# Mutating a minibinder against the lichenan-specific phosphotransferase enzyme IIB component

Target, the lichenan-specific phosphotransferase enzyme IIB component: MKRIVLACAAGMSTSMVVTRMEKEAAARGLAFQIYAIPEQNLREELQNYGNEVVVVLLGPQVRFKLEENRKLTDSYQLPIAVIDTVAYGTLNGAKVLDQALALIH

Starting binder: MPNSYVLKEGDVEAFVFYDEEKNKILIDVFQDKPPLLLHMEIILDKKDEEMIKKAIELAKEIVKIIREKLQ

The predicted pose of the binder on its target:
């Protein structure tokens, strides 16, 4: 199953976004494993599951880590983007899901 | 239905969320440059609309302080 990984610092609030994304994906009949990890765990996550990951989304709270994590995701040929701040802050799972899907090749 | 608020003043941003499952208010205040993230939780026994309003005001004050001291 293809994986959408959210790499964030504030795990509790990001889980609220994931829940909204999962509900939206189910309503659209899309089969993704959507989940959040601490940003610092991304290297290990890609070592273990990088061939199943299709996109990485970075929480806006850790936007300053984007270029560091881009170097990592580039080595796996994976897209990375920072979650739209308004979509994250309003828990707009549909918009965050749209952002993820637009990045997938 | 959880409520959420987004604040931005210059380069400083904040979220205020209410987690209905755990009855807690989550406050994030952050900026990119210089990097800063402040995360706070207010743990409640039940939903308290007045406390949510106070948490929003708290977030606004923290944003103001950060802008005055770090800019």
């Amino acid at each position: 199953m293809k994986r959408i990984v959210l790499a964030c610092a504030a795990g509790m609030s990001t889980s609220m976004v994931v829940t909204r994304m999962e509900k939206e994906a189910a309503a659209r009949g899309l089969a993704f494993q959507i989940y959040a990890i601490p940003e610092q765990n991304l290297r290990e996550e890609l070592q273990n599951y990088g061939n199943e990951v299709v996109v990485v989304l970075l929480g806006p709270q850790v936007r300053f880590k984007l270029e560091e994590n881009r170097k990592l995701t580039d080595s796996y040929q994976l897209p990375i983007a920072v979650i739209d701040t308004v979509a994250y802050g309003t828990l707009n799972g549909a918009k965050v899901l749209d952002q993820a899907l637009a990045l997938i090749h | 239905m959880p409520n959420s608020y987004v604040l931005k003043e210059g380069d400083v941003e904040a979220f205020v969320f209410y987690d209905e499952e755990k009855n807690k208010i989550l406050i994030d205040v952050f900026q990119d440059k210089p990097p800063l993230l402040l995360h706070m939780e207010i743990i409640l026994d039940k939903k308290d609309e007045e406390m949510i309003k106070k948490a929003i005001e708290l977030a606004k004050e923290i944003v103001k302080i950060i802008r005055e001291k770090l800019q």

Nothing here was measured in an assay; every structure and every effect on binding was predicted by a model.

## Round 1: aspartate in place of Glu13, leucine in place of Met40, valine in place of Ile66

The prediction was that this triple mutant, if tested, should come out ahead of the starting design. On the binder's second strand, the shorter Asp13 kept the glutamate's salt bridge to target Arg63 and also settled against target Thr85. Positions 40 (fourth strand) and 66 (helix) made no lasting target contact before or after.

Elsewhere, binder Phe30 reached target Arg63, and binder His39 reached target Met12. The credit could not be divided among the mutations, and all three were carried forward.

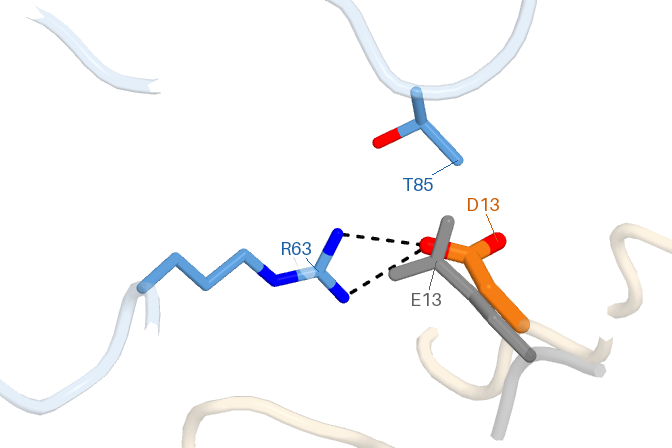
Aspartate in place of Glu13 beside target Arg63 and Thr85, with the old side chain gray, the new one orange and target residues blue. Each close-up shows one of several predicted models, with close polar atoms joined by dashes; the description keeps to bonds found in a majority of the models.

## Round 2: phenylalanine in place of Tyr5, arginine in place of Phe15, glutamate in place of Asp19

The predicted affinity conferred by these mutations trailed far behind that of the best design so far. Binder Phe15, on the second strand, had lain against target Pro60, Gln61, Thr85, Tyr88 and Gly89, whereas Tyr5 and Asp19 had only grazed target Gly89 and Met16, respectively.

The variant could not be placed reliably on the target and was dropped. Forcing a charge into the ring's snug site was the likeliest cause, though it was not tested alone.

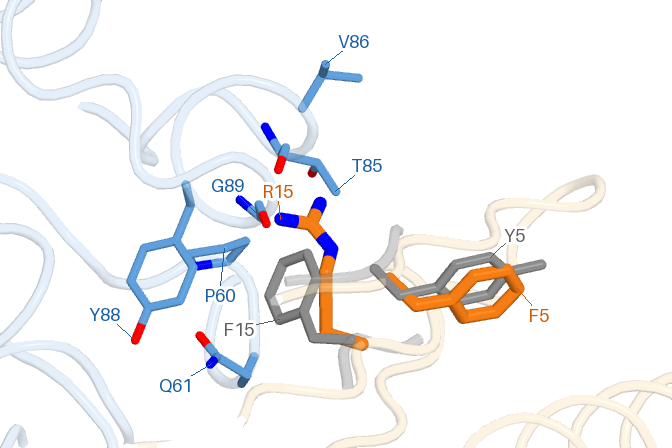
Arginine in place of Phe15 and phenylalanine in place of Tyr5, overlaid on the earlier pose near target Pro60, Gln61, Tyr88 and Gly89.

## Round 3: asparagine in place of Lys33

Basically, asparagine at this loop position pushed predicted binding upward. Neither side chain had a stable target contact, and the only change was that binder His39 left target Met12, so the contacts did not explain the gain. Asn33 was kept.

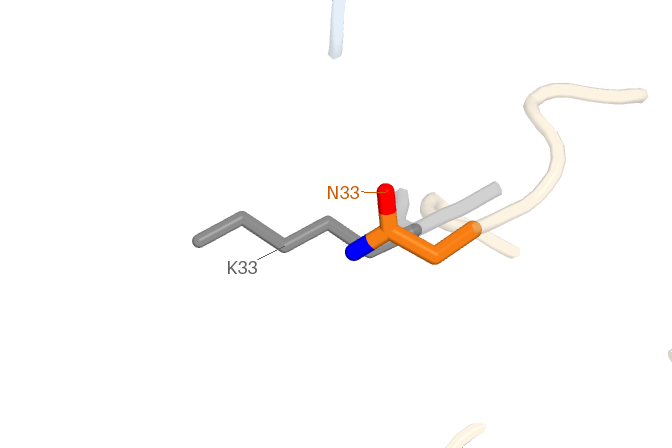
Asparagine in place of Lys33, with no target residue near enough to draw.

## Round 4: threonine in place of Phe17, leucine in place of Pro35

If you made this pair of mutations, modelled binding went down sharply. Binder Phe17, on the second strand, had spanned target Ser13, Met16, Tyr88, Gly89 and Leu91; threonine reached only Met16. Binder Asp28 also lost its hydrogen bond to target Gln61, although it and His39 gained contact with target Met12.

In the loop, Leu35 met target Phe64 as proline had, so the missing aromatic ring was the stronger suspect. Neither mutation was kept.

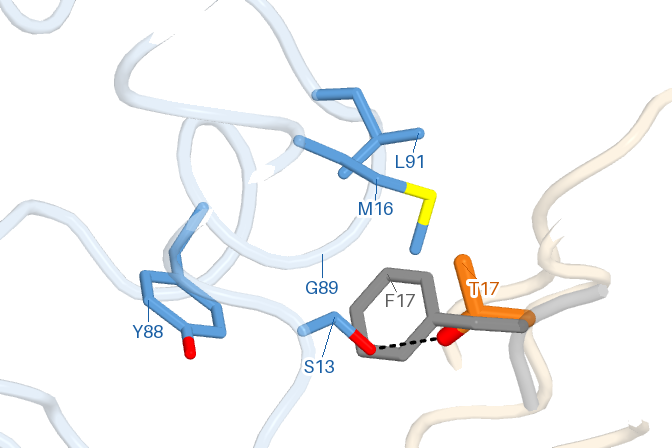
Threonine in place of Phe17, with target Ser13, Met16, Tyr88, Gly89 and Leu91.

## Round 5: glutamine in place of Asp19, glutamate in place of Asp28, arginine in place of Pro35

Judged against the best design so far, this variant's predicted hold was neither noticeably firmer nor looser. On the third strand, the longer Glu28 preserved the hydrogen bond to target Gln61, bonded to the side chain and backbone of target Ser13, and touched target Met12. Gln19 made fuller contact with target Met16, and Arg35 stayed against target Phe64.

Binder Phe15, however, lost target Gln61. The new hydrogen bonds may only have repaid the cost of stripping water from polar groups. The variant was set aside.

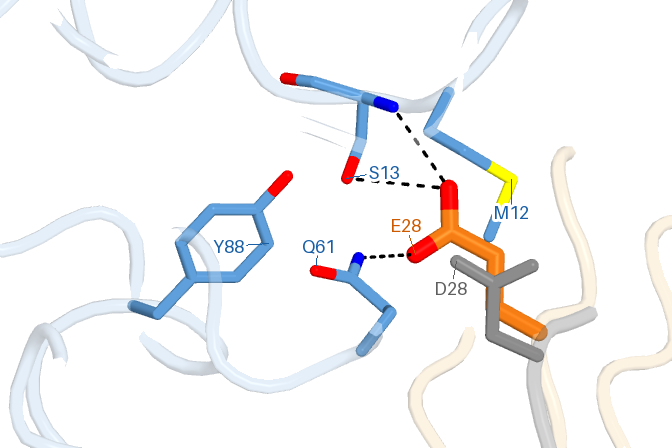
Glutamate in place of Asp28, with target Met12, Ser13, Gln61 and Tyr88.

## Round 6: phenylalanine in place of Leu26

The computed affinity of the Phe26 variant, set against the best design so far, came out behind. Leucine on the third strand had rested on target Ser13, while the ring leaned on target Met12 instead. The larger, flatter side chain probably fitted this spot less well, and a new contact between binder Asp32 and target Phe64 did not compensate. Leu26 stayed.

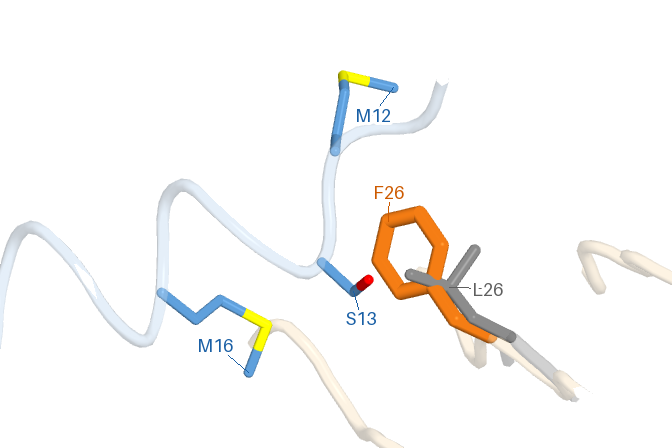
Phenylalanine in place of Leu26, with target Met12, Ser13 and Met16.

## Round 7: valine in place of Leu26, threonine in place of Asp28

If tested, this double mutant was expected to finish far behind the best design so far. The shorter Val26 hardly reached target Ser13, and Thr28 exchanged the hydrogen bond and packing with target Gln61 for contact with target Met12. Binder Lys8 also ended up near target Arg63, pairing two positive charges.

Valine and threonine generally suit strands, but here they seemed to lack the reach or bonding geometry of the originals. Both were discarded.

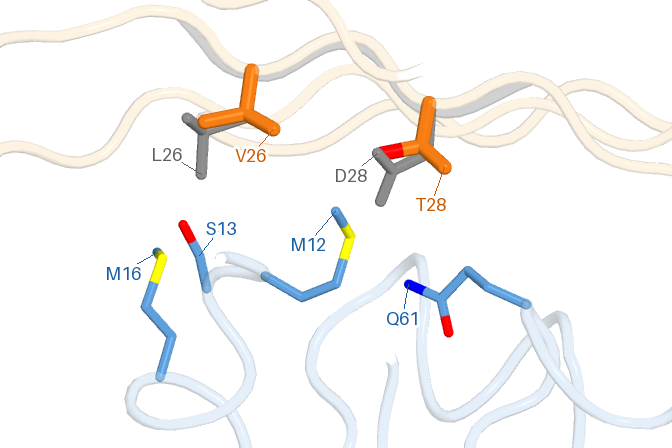
Threonine in place of Asp28 and valine in place of Leu26, with target Met12, Ser13, Met16 and Gln61.

## Round 8: asparagine in place of Phe15

Put simply, asparagine here drove predicted binding steeply downward. Of the target patch that the ring had covered, Asn15 retained only Gly89. Binder Ser4, Asp28 and Phe30 also lost packing, though His39 gained a hydrogen bond to the backbone of target Gly11.

This mutation isolated position 15, and suggested that a small polar amide could not stand in for a broad nonpolar face. Phe15 was retained.

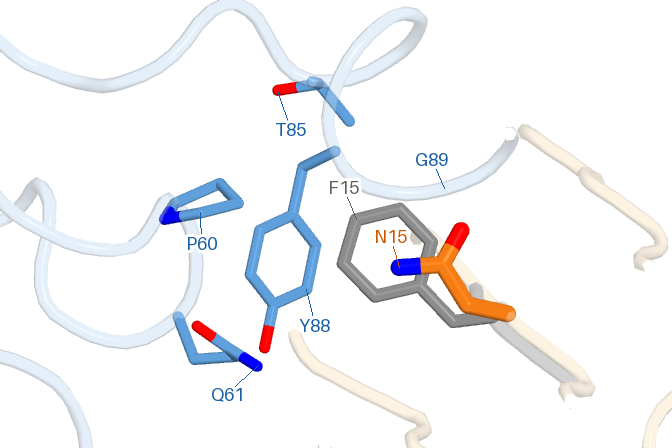
Asparagine in place of Phe15, with target Pro60, Gln61, Thr85, Tyr88 and Gly89.

## Round 9: tryptophan in place of Lys8

When tryptophan went into this first-strand position, computed binding went down a long way. Lysine had only brushed target Thr85 and Val86. The indole sat against Val86, while binder Phe30 lost target Arg63. Bulk at this edge may have disturbed the neighbouring fit, but the contacts did not account for so large a drop. The mutation was rejected.

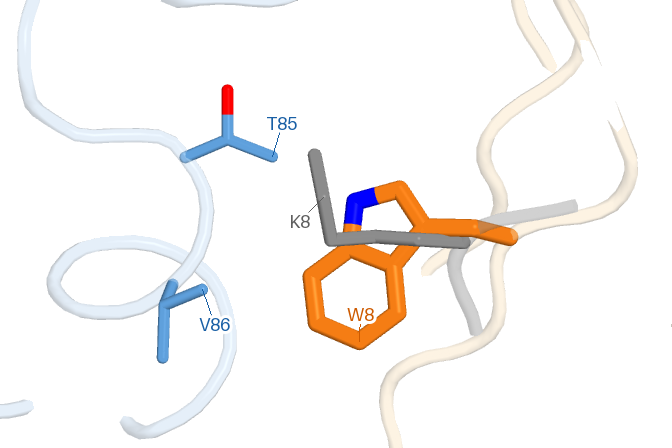
Tryptophan in place of Lys8, with target Thr85 and Val86.

## Round 10: glutamine in place of Pro2, phenylalanine in place of Lys22

Compared with the best design so far, this variant's modelled grip was about the same. Both positions lay in binder loops. Position 2 had no persistent target contact either way, and Phe22 gave up the lysine's faint touch on target Met12. With so little interface involved, there was presumably little to win or lose. Neither was adopted.

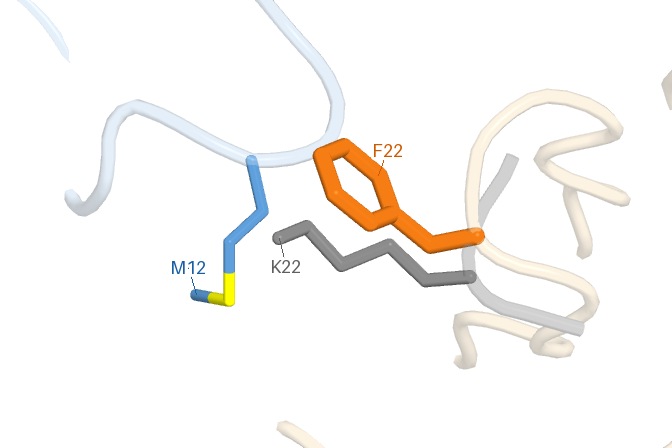
Phenylalanine in place of Lys22, with target Met12.

## Round 11: isoleucine in place of Phe15

The predicted affinity of the Ile15 variant came out far behind that of the best design so far. Isoleucine held on to target Thr85, Tyr88 and Gly89 but missed Pro60 and Gln61. Next door, binder Phe17 lost target Tyr88 and Gly89, and new contacts around target Thr85 and Val86 did not make up the difference.

Being hydrophobic was apparently not enough: the site seemed to need the ring's length and flat shape. Phe15 stayed again.

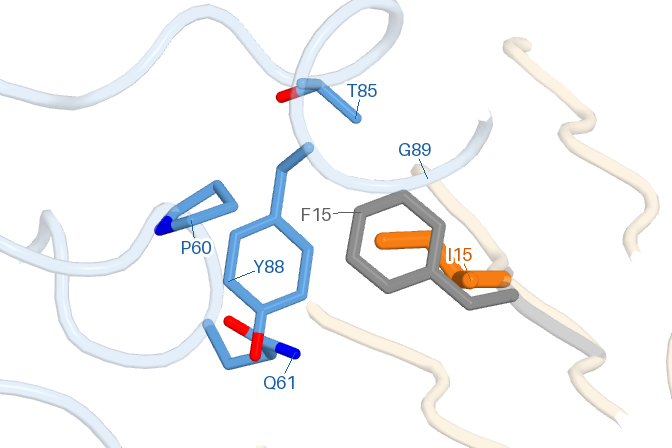
Isoleucine in place of Phe15, with target Pro60, Gln61, Thr85, Tyr88 and Gly89.

## Round 12: leucine in place of Asp13

In a test, the Leu13 variant would be expected to fall behind the best design so far. Leucine still touched target Thr85 but could not form the salt bridge to target Arg63, which also lost contact with binder Phe30. Both glutamate and aspartate had made that bridge, so negative charge looked like the useful feature. Asp13 remained.

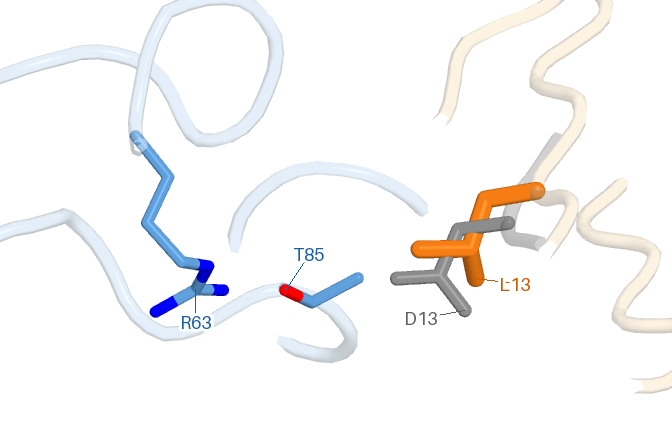
Leucine in place of Asp13, with target Arg63 and Thr85.

## Round 13: aspartate in place of Ser4, threonine in place of Phe15, asparagine in place of Asp19

The computed affinity conferred by this set fell far short of that of the best design so far. Binder Ser4, on the first strand, had hydrogen-bonded to the backbone of target Gly89 and touched target Leu91, while Asp19 had been marginal.

No trustworthy bound structure emerged, leaving no new contacts to inspect. Given rounds 8 and 11, removing Phe15 could have been enough by itself. Nothing was carried forward.

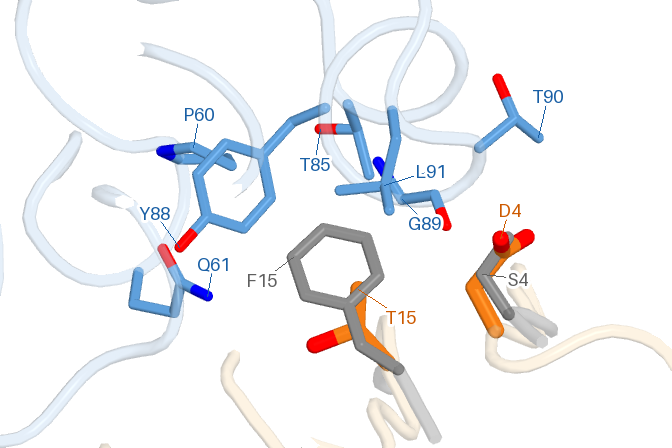
Threonine in place of Phe15 and aspartate in place of Ser4, with target residues including Pro60, Tyr88, Gly89 and Leu91.

## Round 14: isoleucine in place of Leu26, glycine in place of Pro35

In short, this pair pushed modelled binding downward. Ile26 kept leucine's contact with target Ser13, but Gly35 scarcely reached target Phe64. Proline offers aromatic rings a nonpolar surface and stiffens a loop, and glycine does neither. That was a plausible cause, although the altered branching at position 26 could also have mattered. Both were dropped.

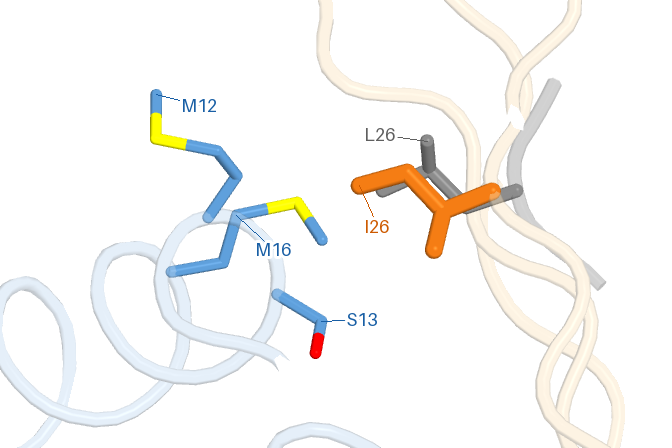
Isoleucine in place of Leu26, with target Met12, Ser13 and Met16.

## Round 15: proline in place of Met1, glutamine in place of Lys8

If you made these two mutations, predicted binding went up, and both were kept. Position 1 had no regular target contact before or after, and Gln8 skimmed target Thr85 and Val86 just as lysine had.

Binder Ser4 gained target Thr90 but lost its hydrogen bond to target Gly89. Binder Asp32 gained target Phe64, while Asp28 and Phe30 lost packing with target Gln61 and Arg63, respectively. These trades gave no clear explanation. Removing a positive charge in the vicinity of Arg63 may have helped, but glutamine was never tried alone.

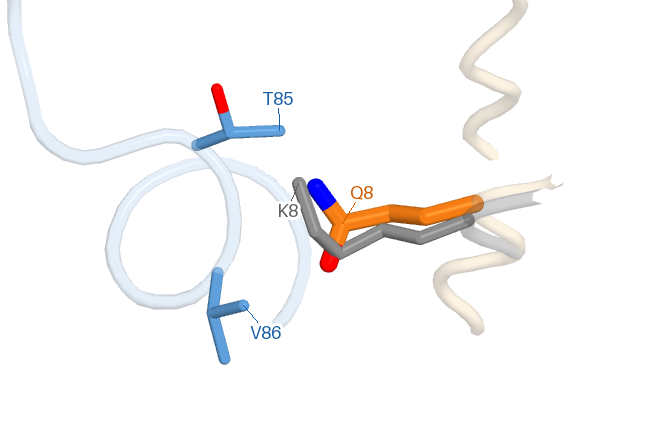
Glutamine in place of Lys8, with target Thr85 and Val86.

## Round 16: lysine in place of Leu26, methionine in place of Pro35

Judged against the best design so far, this variant's computed hold was looser. Lys26 traded leucine's packing against target Ser13 for glancing contacts with target Gly11, Met12 and Ser13. Met35 stayed on target Phe64, though binder Asp32 left it, and binder Asp28 and Phe30 regained their lost packing. A flexible, charged side chain was probably a poor substitute for leucine, but the two mutations were not separated. Neither was kept.

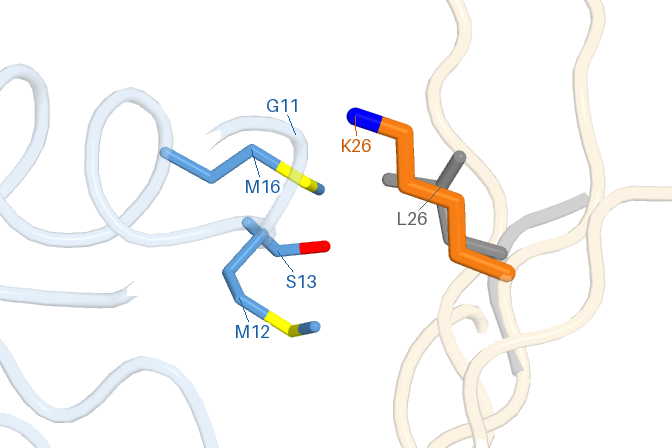
Lysine in place of Leu26, with target Gly11, Met12, Ser13 and Met16.

## The final design and what the target wants

The best design overall came from round 15: PPNSYVLQEGDVDAFVFYDEEKNKILIDVFQDNPPLLLHLEIILDKKDEEMIKKAIELAKEIVKIVREKLQ

It carried Pro1, Gln8, Asp13, Asn33, Leu40 and Val66, had a confidently modelled interface, and was predicted to bind far better than the starting design.

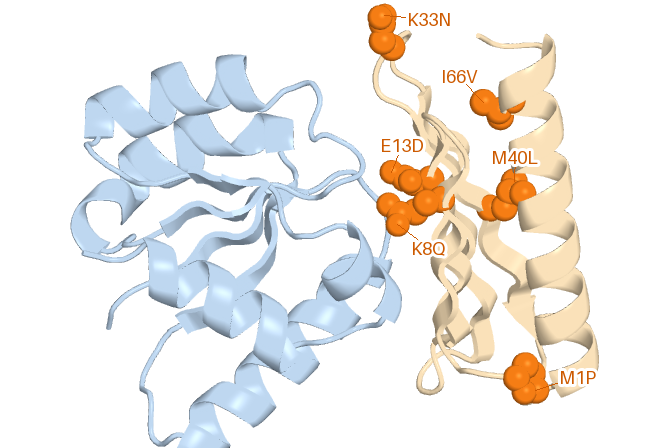
The final complex, with the target pale blue, the binder pale orange and side chains that differ from the start as orange spheres.

Above all, the predictions favored two aromatic rings on the binder's second strand. Phe15 bridged target Pro60 and Gln61 to the helical patch of Thr85, Tyr88 and Gly89, and Phe17 extended that cover to target Ser13, Met16 and Leu91. The evidence was strongest for Phe15, since Phe17 was only replaced alongside another mutation.

Around that core, they favored an acid at binder position 13 for target Arg63, leucine at 26 against target Ser13, and a carboxylate at 28 to hydrogen-bond with target Gln61. Position 35 seemed to need a side chain that reached target Phe64, and no variant replacing its proline came out ahead.

The things to avoid, by these predictions, were smaller or charged replacements for the rings, loss of the acid at 13, phenylalanine at 26 and tryptophan at 8. Extra contacts alone did not promise better predicted binding. The gains came from variants that left the aromatic core intact, preserved the salt bridge and changed residues at or beyond the rim.